Engineer: The target is the PUA domain of probable tRNA pseudouridine synthase B from Archaeoglobus fulgidus: LPKIVIKDSAVDAICHGANLSVRGVAYVEKNVKKDSTVAIFTLKNELVAIGRALMDAEDIYRLKKGIAADIQRVMM

The starting binder is an antibody Fv, numbered sequentially along each chain: VH: EVQLVQSGAEVKKPGSSVKVSCKASGYTFTNYWMHWVRQAPGQGLEWIGEILPGYGNTNYNQKFKDRATLTVDKSTSTAYMELSSLRSEDTAVYYCARAIDRNDEYDAMDIWGQGTLVTVSS VL: DIQMTQSPSSVSASVGDRVTITCKASQGVQNYLAWYQQKPGKSPKLLIYATGNLASGVPSRFSDSGSGTDFTLTISSLQPEDFATYFCQQDLMYPDTFGGGTKVEIK

Folding the sequences together gives this model.
């Protein structure tokens, strides 16, 4: 699956079912496309969740507002 | 009362560095983005970057990415902006400013420091 | 970077007048537009954020409108304390960018 790595500040919120905001993203793989299924990892490369991307990778990189991914299943 | 109090004015030579402090009080320092903005004499406002003190996350204006460093000391509720390789065009008033919203929804700056004049001259 | 273009650069008006200032973004910023007031020698003061949200303690004579690229700030009845420079700011995309300012002078 295409991968999104999140900042430590976002981990607790994602584990409690919050959606992933763009400001919580540390790194996004360039093959992430809107509506694709993505794997969400910590900076320590630990799988946190499976989600649906709501933006292309380019927008996740540029925008400071908005939801990058809808969380479908928490793995932690 | 919510306050941001900045360090005093500085006079610097080209090629040196400056570190401006911004001490916060009256609110939970770790929960709000802190912005740094500068204003050259008679000019508009220019965004330098932001830091979230609780985790140390930073984002920079690409114009400054190689010269600016934003840090915090959580134990003293103080934010710092360091600018290196100073040039005369870096002469400006430097402001710290708190984002209005604890969450990511709004980022307008509702509390501003008093400003720190940095003068770069040979 | 998103350019924010304000007009006019200055305006002279009398106490009680309605003053309108415009701000145009070089690309759409949705409603992520804020307005600030700055008096000489002072820090900026937030007036309105996220289009339509009046900051705490700001008089109701200040309002704004717009979305996308075209925004306005309106002072419905200018008061002597409203003599200042006004800036718009977008915060949708990095880097945050500000308009060049509009100086409001009381006749």
């Amino acid at each position: 699956l295409p991968k999104i790595v999140i900042k430590d500040s976002a981990v607790d919120a994602i584990c409690h079912g919050a959606n992933l905001s763009v400001r919580g993203v540390a790194y996004v793989e360039k093959n992430v496309k809107k509506d694709s299924t993505v794997a969400i990892f910590t900076l320590k490369n630990e799988l946190v969740a499976i989600g649906r991307a709501l933006m292309d990778a380019e927008d996740i990189y540029r925008l400071k507002k908005g939801i990058a991914a809808d969380i479908q299943r928490v793995m932690m | 009362e919510v306050q941001l109090v900045q360090s005093g004015a500085e006079v610097k030579k080209p090629g040196s560095s400056v570190k401006v402090s911004c001490k916060a009080s009256g609110y939970t320092f770790t929960n709000y983005w802190m912005h740094w903005v500068r204003q050259a004499p008679g000019q508009g406002l220019e965004w330098i970057g932001e830091i979230l003190p609780g985790y140390g996350n930073t984002n920079y204006n690409q114009k400054f990415k190689d010269r600016a460093t934003l840090t915090v000391d959580k134990s003293t509720s103080t934010a710092y902006m360091e600018l290196s390789s100073l040039r005369s065009e870096d002469t400006a008033v430097y402001y710290c400013a708190r984002a209005i919203d604890r969450n990511d929804e709004y980022d307008a700056m509702d509390i501003w420091g008093q400003g720190t004049l940095v003068t770069v001259s040979s | 970077d998103i350019q924010m273009t304000q007009s006019p650069s200055s305006v002279s008006a009398s106490v009680g007048d309605r003053v309108t200032i415009t701000c145009k973004a070089s690309q759409g910023v949705q409603n992520y537009l804020a307005w600030y007031q700055q008096k000489p020698g002072k820090s900026p003061k937030l007036l309105i954020y996220a289009t339509g949200n009046l900051a705490s303690g700001v008089p109701s004579r200040f309002s704004d409108s717009g979305s996308g690229t075209d925004f306005t700030l309106t002072i419905s009845s200018l008061q002597p304390e409203d003599f200042a420079t006004y800036f718009c700011q977008q915060d949708l995309m990095y880097p945050d960018t500000f308009g060049g300012g509009t100086k409001v002078e009381i006749k």

How does it sit?

Analyst: All structures and binding effects here are computed, not measured. The Fv covers a positively charged patch. VH Glu50 and Asp107 form salt bridges with target Arg23 and Lys64, VH Asp104 with Arg23, and VL Asp96 with Lys64. VH Trp33 rests against Arg23, while VH Tyr55 and Asn57 cover target Lys7 to Ser9. VL Leu92 to Tyr94 lie along target Arg62 to Lys65, making backbone hydrogen bonds.

Engineer: Does VH Y55S/D104Q/D107Q weaken or strengthen the predicted association?

Analyst: Weakens it. Tyr55 normally lies against target Asp8 and Ser9, and both aspartates pair with Arg23. The mutant cannot be placed reliably, so its contacts are unknown. Lost charge pairing is a plausible cause, though the missing ring may also matter.

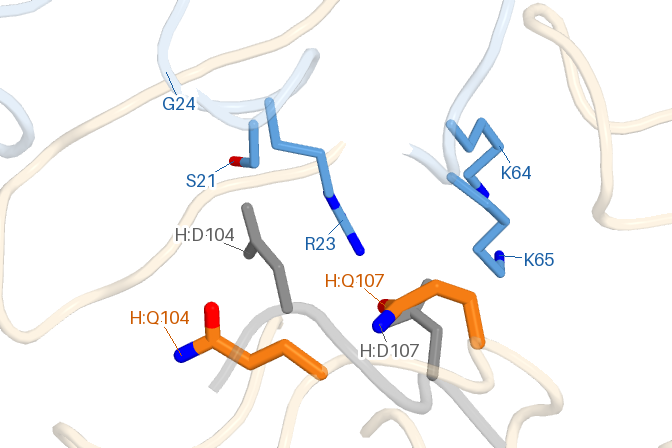
VH D107Q and D104Q are shown near target Ser21, Arg23, Lys64 and Lys65, with old side chains gray, new ones orange and target residues blue. Dashes in these pictures mark polar contacts in a single prediction; the text counts only contacts that most of the models share.

Engineer: Does VH N103D/D110G with VL M93Q compromise binding relative to the start?

Analyst: No, it is predicted to match it. VL Gln93 trades methionine's packing against target Arg62 for a hydrogen bond and still touches Leu63, perhaps an even exchange. Neither VH position holds a steady contact. The start remains the current lead.

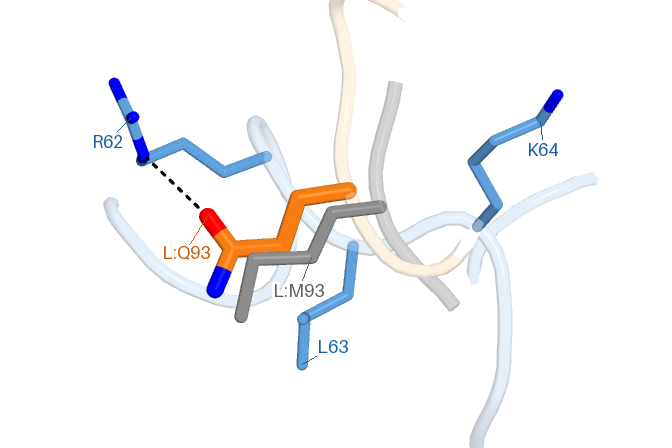
VL M93Q is shown with target Arg62, Leu63 and Lys64.

Engineer: Is VH R102P/Y106L/D110G an improvement or a regression?

Analyst: A predicted improvement, and it becomes the current lead. Tyr106 only grazes target Lys65, and none of the new residues makes steady contact. Nearby, however, VH Asp104 gains a backbone hydrogen bond to target Arg23, and VH Glu105 reaches Lys65 and Gly66. The edits may reshape CDR-H3, and removing an arginine may ease repulsion.

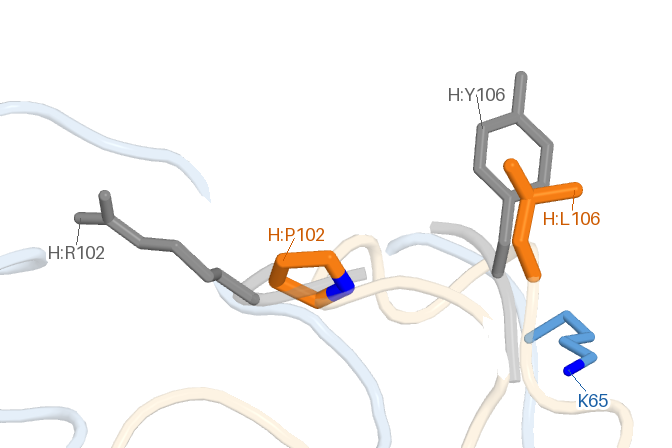
VH Y106L and R102P are shown with target Lys65.

Engineer: Up, down, or flat: modelled binding after VH W33Y/Y55L/N59D?

Analyst: Flat, so the current lead stays. Tyr33 and Leu55 preserve packing against target Arg23 and Ser9, respectively. Asp59 turns a glancing contact with target Lys7 into a salt bridge, possibly offset by VH Asp104 losing its packing against Arg23 and VL Asp91 its hydrogen bond to Lys65.

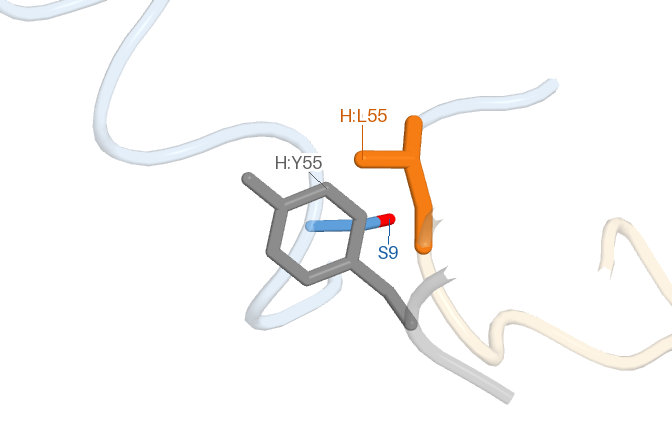
VH Y55L is shown with target Ser9.

Engineer: Would VH W33I/N57S/T58D leave it binding any differently?

Analyst: No, essentially no differently in the prediction, so it is set aside. Ile33 hardly reaches target Arg23, and Ser57 gives up contacts with Lys7 and Ser9. Position 58, previously uninvolved, now forms a salt bridge with Lys7, which may compensate.

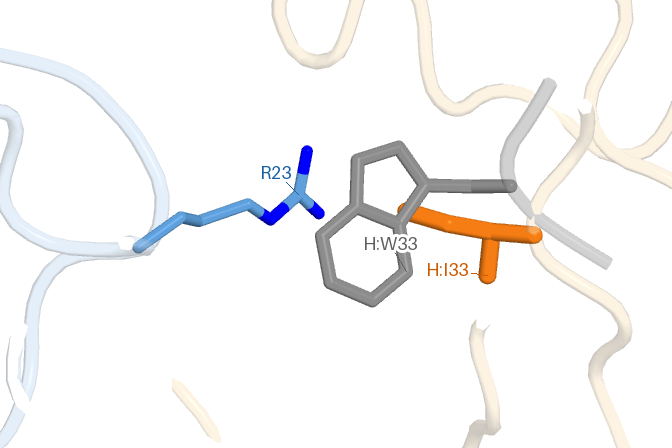
VH W33I is shown with target Arg23.

Engineer: Does VH N57D/I100D/N103S weaken binding?

Analyst: No, it is predicted to strengthen it, and all three edits carry forward. Like the asparagine, Asp57 lies against target Lys7 and hydrogen-bonds to Ser9. Positions 100 and 103 still lack steady contacts. The contacts don't explain the gain, though added negative charge may suit this basic surface.

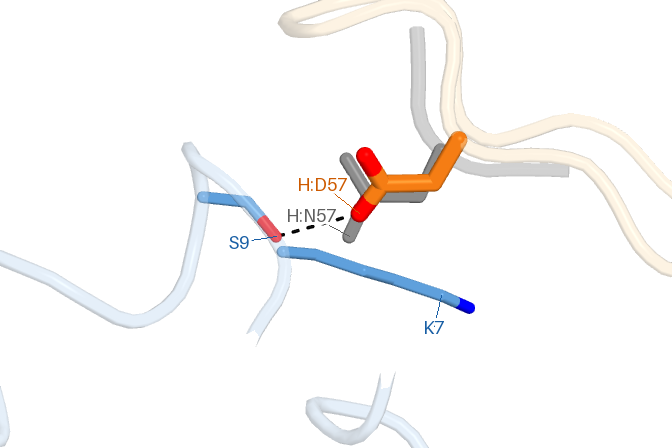
VH N57D is shown with target Lys7 and Ser9.

Engineer: Does VH N59Q/D107E with VL Y94V weaken or strengthen the association?

Analyst: Weakens it, by prediction. The longer Glu107 keeps target Arg23 but switches from Lys64 to Lys65. Val94 retains only Lys64 packing, losing tyrosine's hydrogen bond to Arg23, backbone bond to Arg62 and contact with Leu63. Position 59 stays marginal. Either the shifted acid or the lost ring could be responsible.

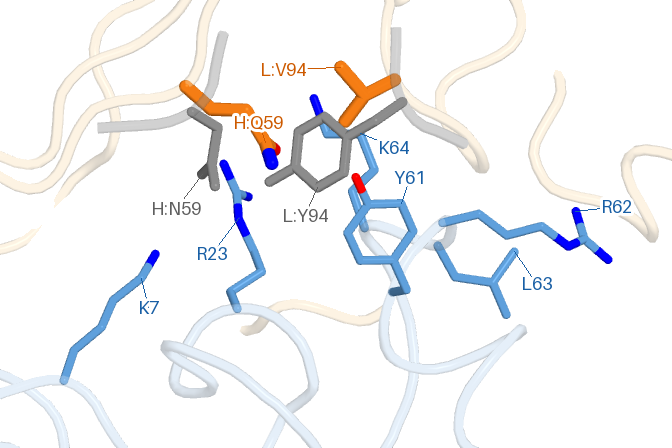
VL Y94V and VH N59Q are shown with target Lys7, Arg23 and Tyr61 through Lys64.

Engineer: Does VL Q27V compromise binding relative to the current lead?

Analyst: Yes, it compromises predicted binding. Gln27, in CDR-L1, hydrogen-bonds to target Arg62, whereas the short, nonpolar valine makes no lasting contact. As the only edit, it suggests that this polar contact matters.

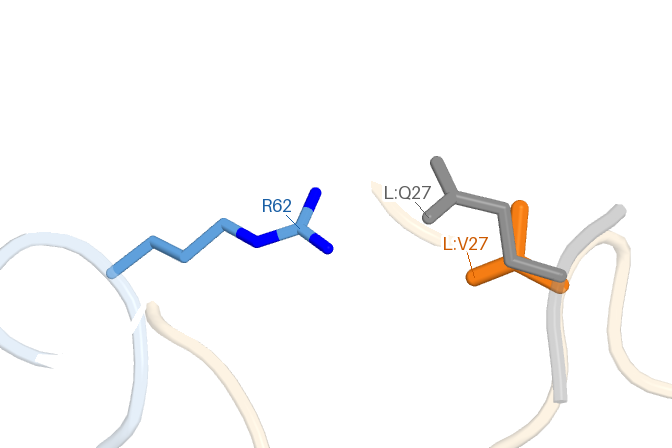
VL Q27V is shown with target Arg62.

Engineer: Is VH W33Y/D57N/E105D an improvement or a regression?

Analyst: A computed regression. Positions 33 and 57 keep their contacts, but the shorter Asp105 only brushes target Lys65, where glutamate packs. That shortening, or losing the charge beside target Lys7, may be the cost.

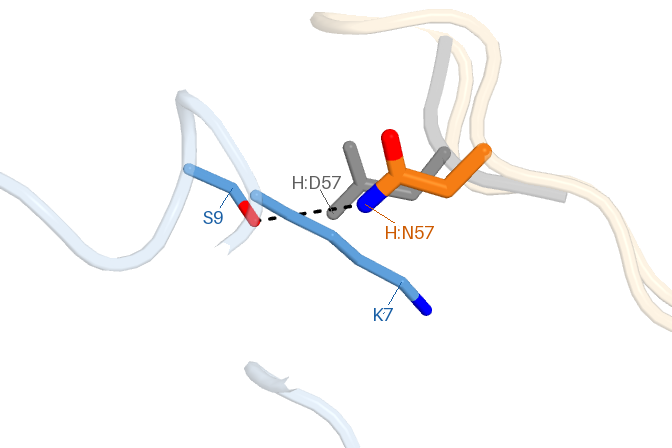
VH D57N is shown with target Lys7 and Ser9.

Engineer: Up, down, or flat: expected binding after VH W33Y/G54E with VL M93Q?

Analyst: Flat, and the mutant is not kept. Tyr33 takes over tryptophan's packing against target Arg23, Glu54 finds no steady partner, and Gln93 adds a hydrogen bond and packing with target Arg62. Extra contacts evidently need not bring a gain.

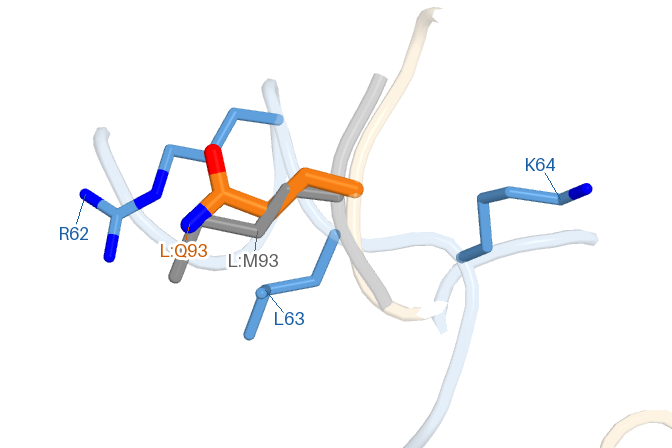
VL M93Q is shown beside target Arg62, Leu63 and Lys64.

Engineer: Would VH D100I/S103D/L106Y bind any differently from the current lead?

Analyst: No, predicted binding is essentially unchanged, so the lead stands. None of these positions contacts the target steadily, before or after. Tolerance of these two reversions hints that Asp57 and Pro102 matter more in the earlier gains, though neither is isolated.

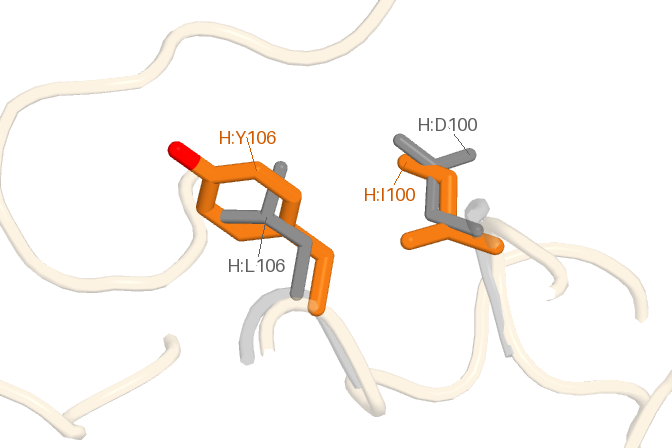
VH L106Y and D100I are shown, with no target residue close enough to draw.

Engineer: Does VH D101G weaken binding?

Analyst: No, it strengthens modelled binding and becomes the current lead. Neither residue has a steady target contact. Elsewhere, VH Asn59 gains a hydrogen bond to target Lys7, while VH Asp104 loses its bond to Ser21 and VH Glu105 its packing against Lys65. That exchange doesn't clearly explain the gain; glycine may let the loop relax.

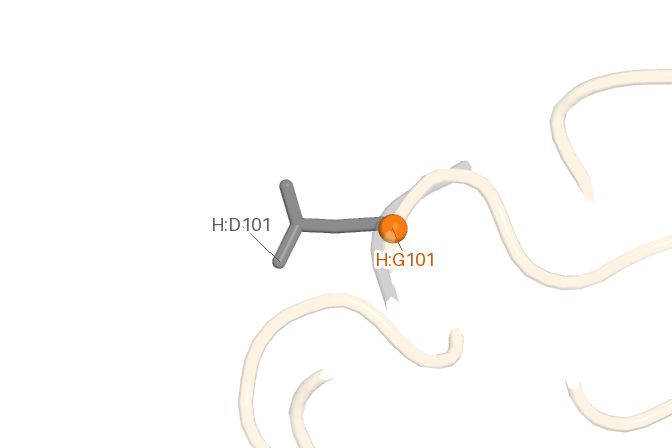
VH D101G is shown, with no target residue near enough to draw.

Engineer: Does VH H35W/E50W/N59Q weaken or strengthen the association?

Analyst: Weakens it, in the prediction. Trp50 lies against target Arg23 and Lys64 but cannot replace glutamate's salt bridges, and VH Asp107 also loses its bridge to Lys64. Gln59 drops the bond to target Lys7, and position 35 remains marginal. Bulk seems a poor substitute for charge here.

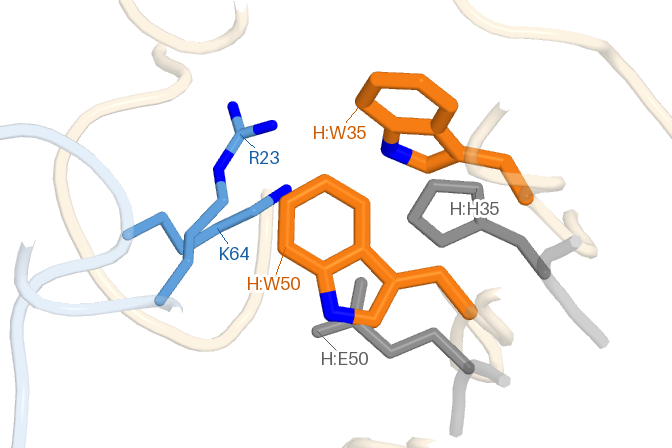
VH E50W and H35W are shown with target Arg23 and Lys64.

Engineer: Does VH E50D compromise binding?

Analyst: Yes, predicted binding falls. Aspartate keeps the bridge to target Arg23 but loses Lys64, and VH Asp104 loses its own bridge to Arg23. With charge unchanged, glutamate's reach appears to matter.

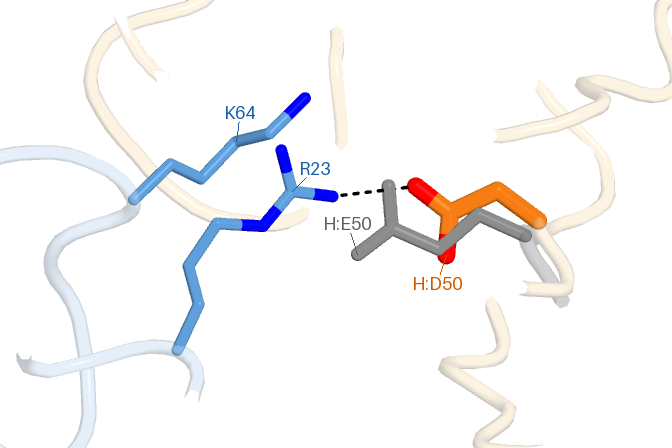
VH E50D is shown with target Arg23 and Lys64.

Engineer: Which design is best overall?

Analyst: The one carrying VH N57D/I100D/D101G/R102P/N103S/Y106L/D110G, with VL unchanged. It is predicted to bind far better than the start, with moderate confidence in the modelled interface. Its sequence is: VH: EVQLVQSGAEVKKPGSSVKVSCKASGYTFTNYWMHWVRQAPGQGLEWIGEILPGYGDTNYNQKFKDRATLTVDKSTSTAYMELSSLRSEDTAVYYCARADGPSDELDAMGIWGQGTLVTVSS VL: DIQMTQSPSSVSASVGDRVTITCKASQGVQNYLAWYQQKPGKSPKLLIYATGNLASGVPSRFSDSGSGTDFTLTISSLQPEDFATYFCQQDLMYPDTFGGGTKVEIK

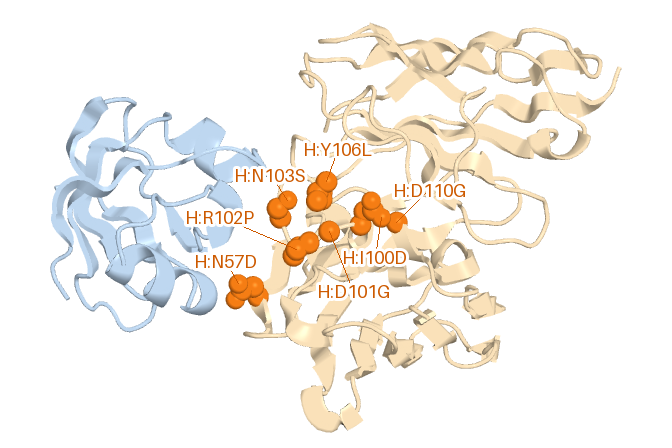
The final complex is shown with the target pale blue, the binder pale orange and side chains that differ from the start as orange spheres.

Engineer: What does this target want from a binder?

Analyst: The predictions favor well-placed acids around target Arg23 and Lys64: VH Glu50, long enough to reach both, alongside VH Asp104, VH Asp107 and VL Asp96. VL Asp91 pairs with target Lys65, and VH Asp57 and Asn59 offer polar partners near Lys7. They also favor keeping VL Gln27 for its hydrogen bond to target Arg62, and VL Tyr94 against Leu63 and Lys64. VH position 33 and VL position 93 appear more tolerant.

Most retained edits lie in CDR-H3 without steady target contact, so loop shape probably matters, with glycine preferred over aspartate at VH 101. Extra negative charge is therefore not automatically useful. Avoid shortening VH Glu50 or putting valine at VL 27 and, judging from combined edits, avoid neutralizing the central acids or replacing them with bulk.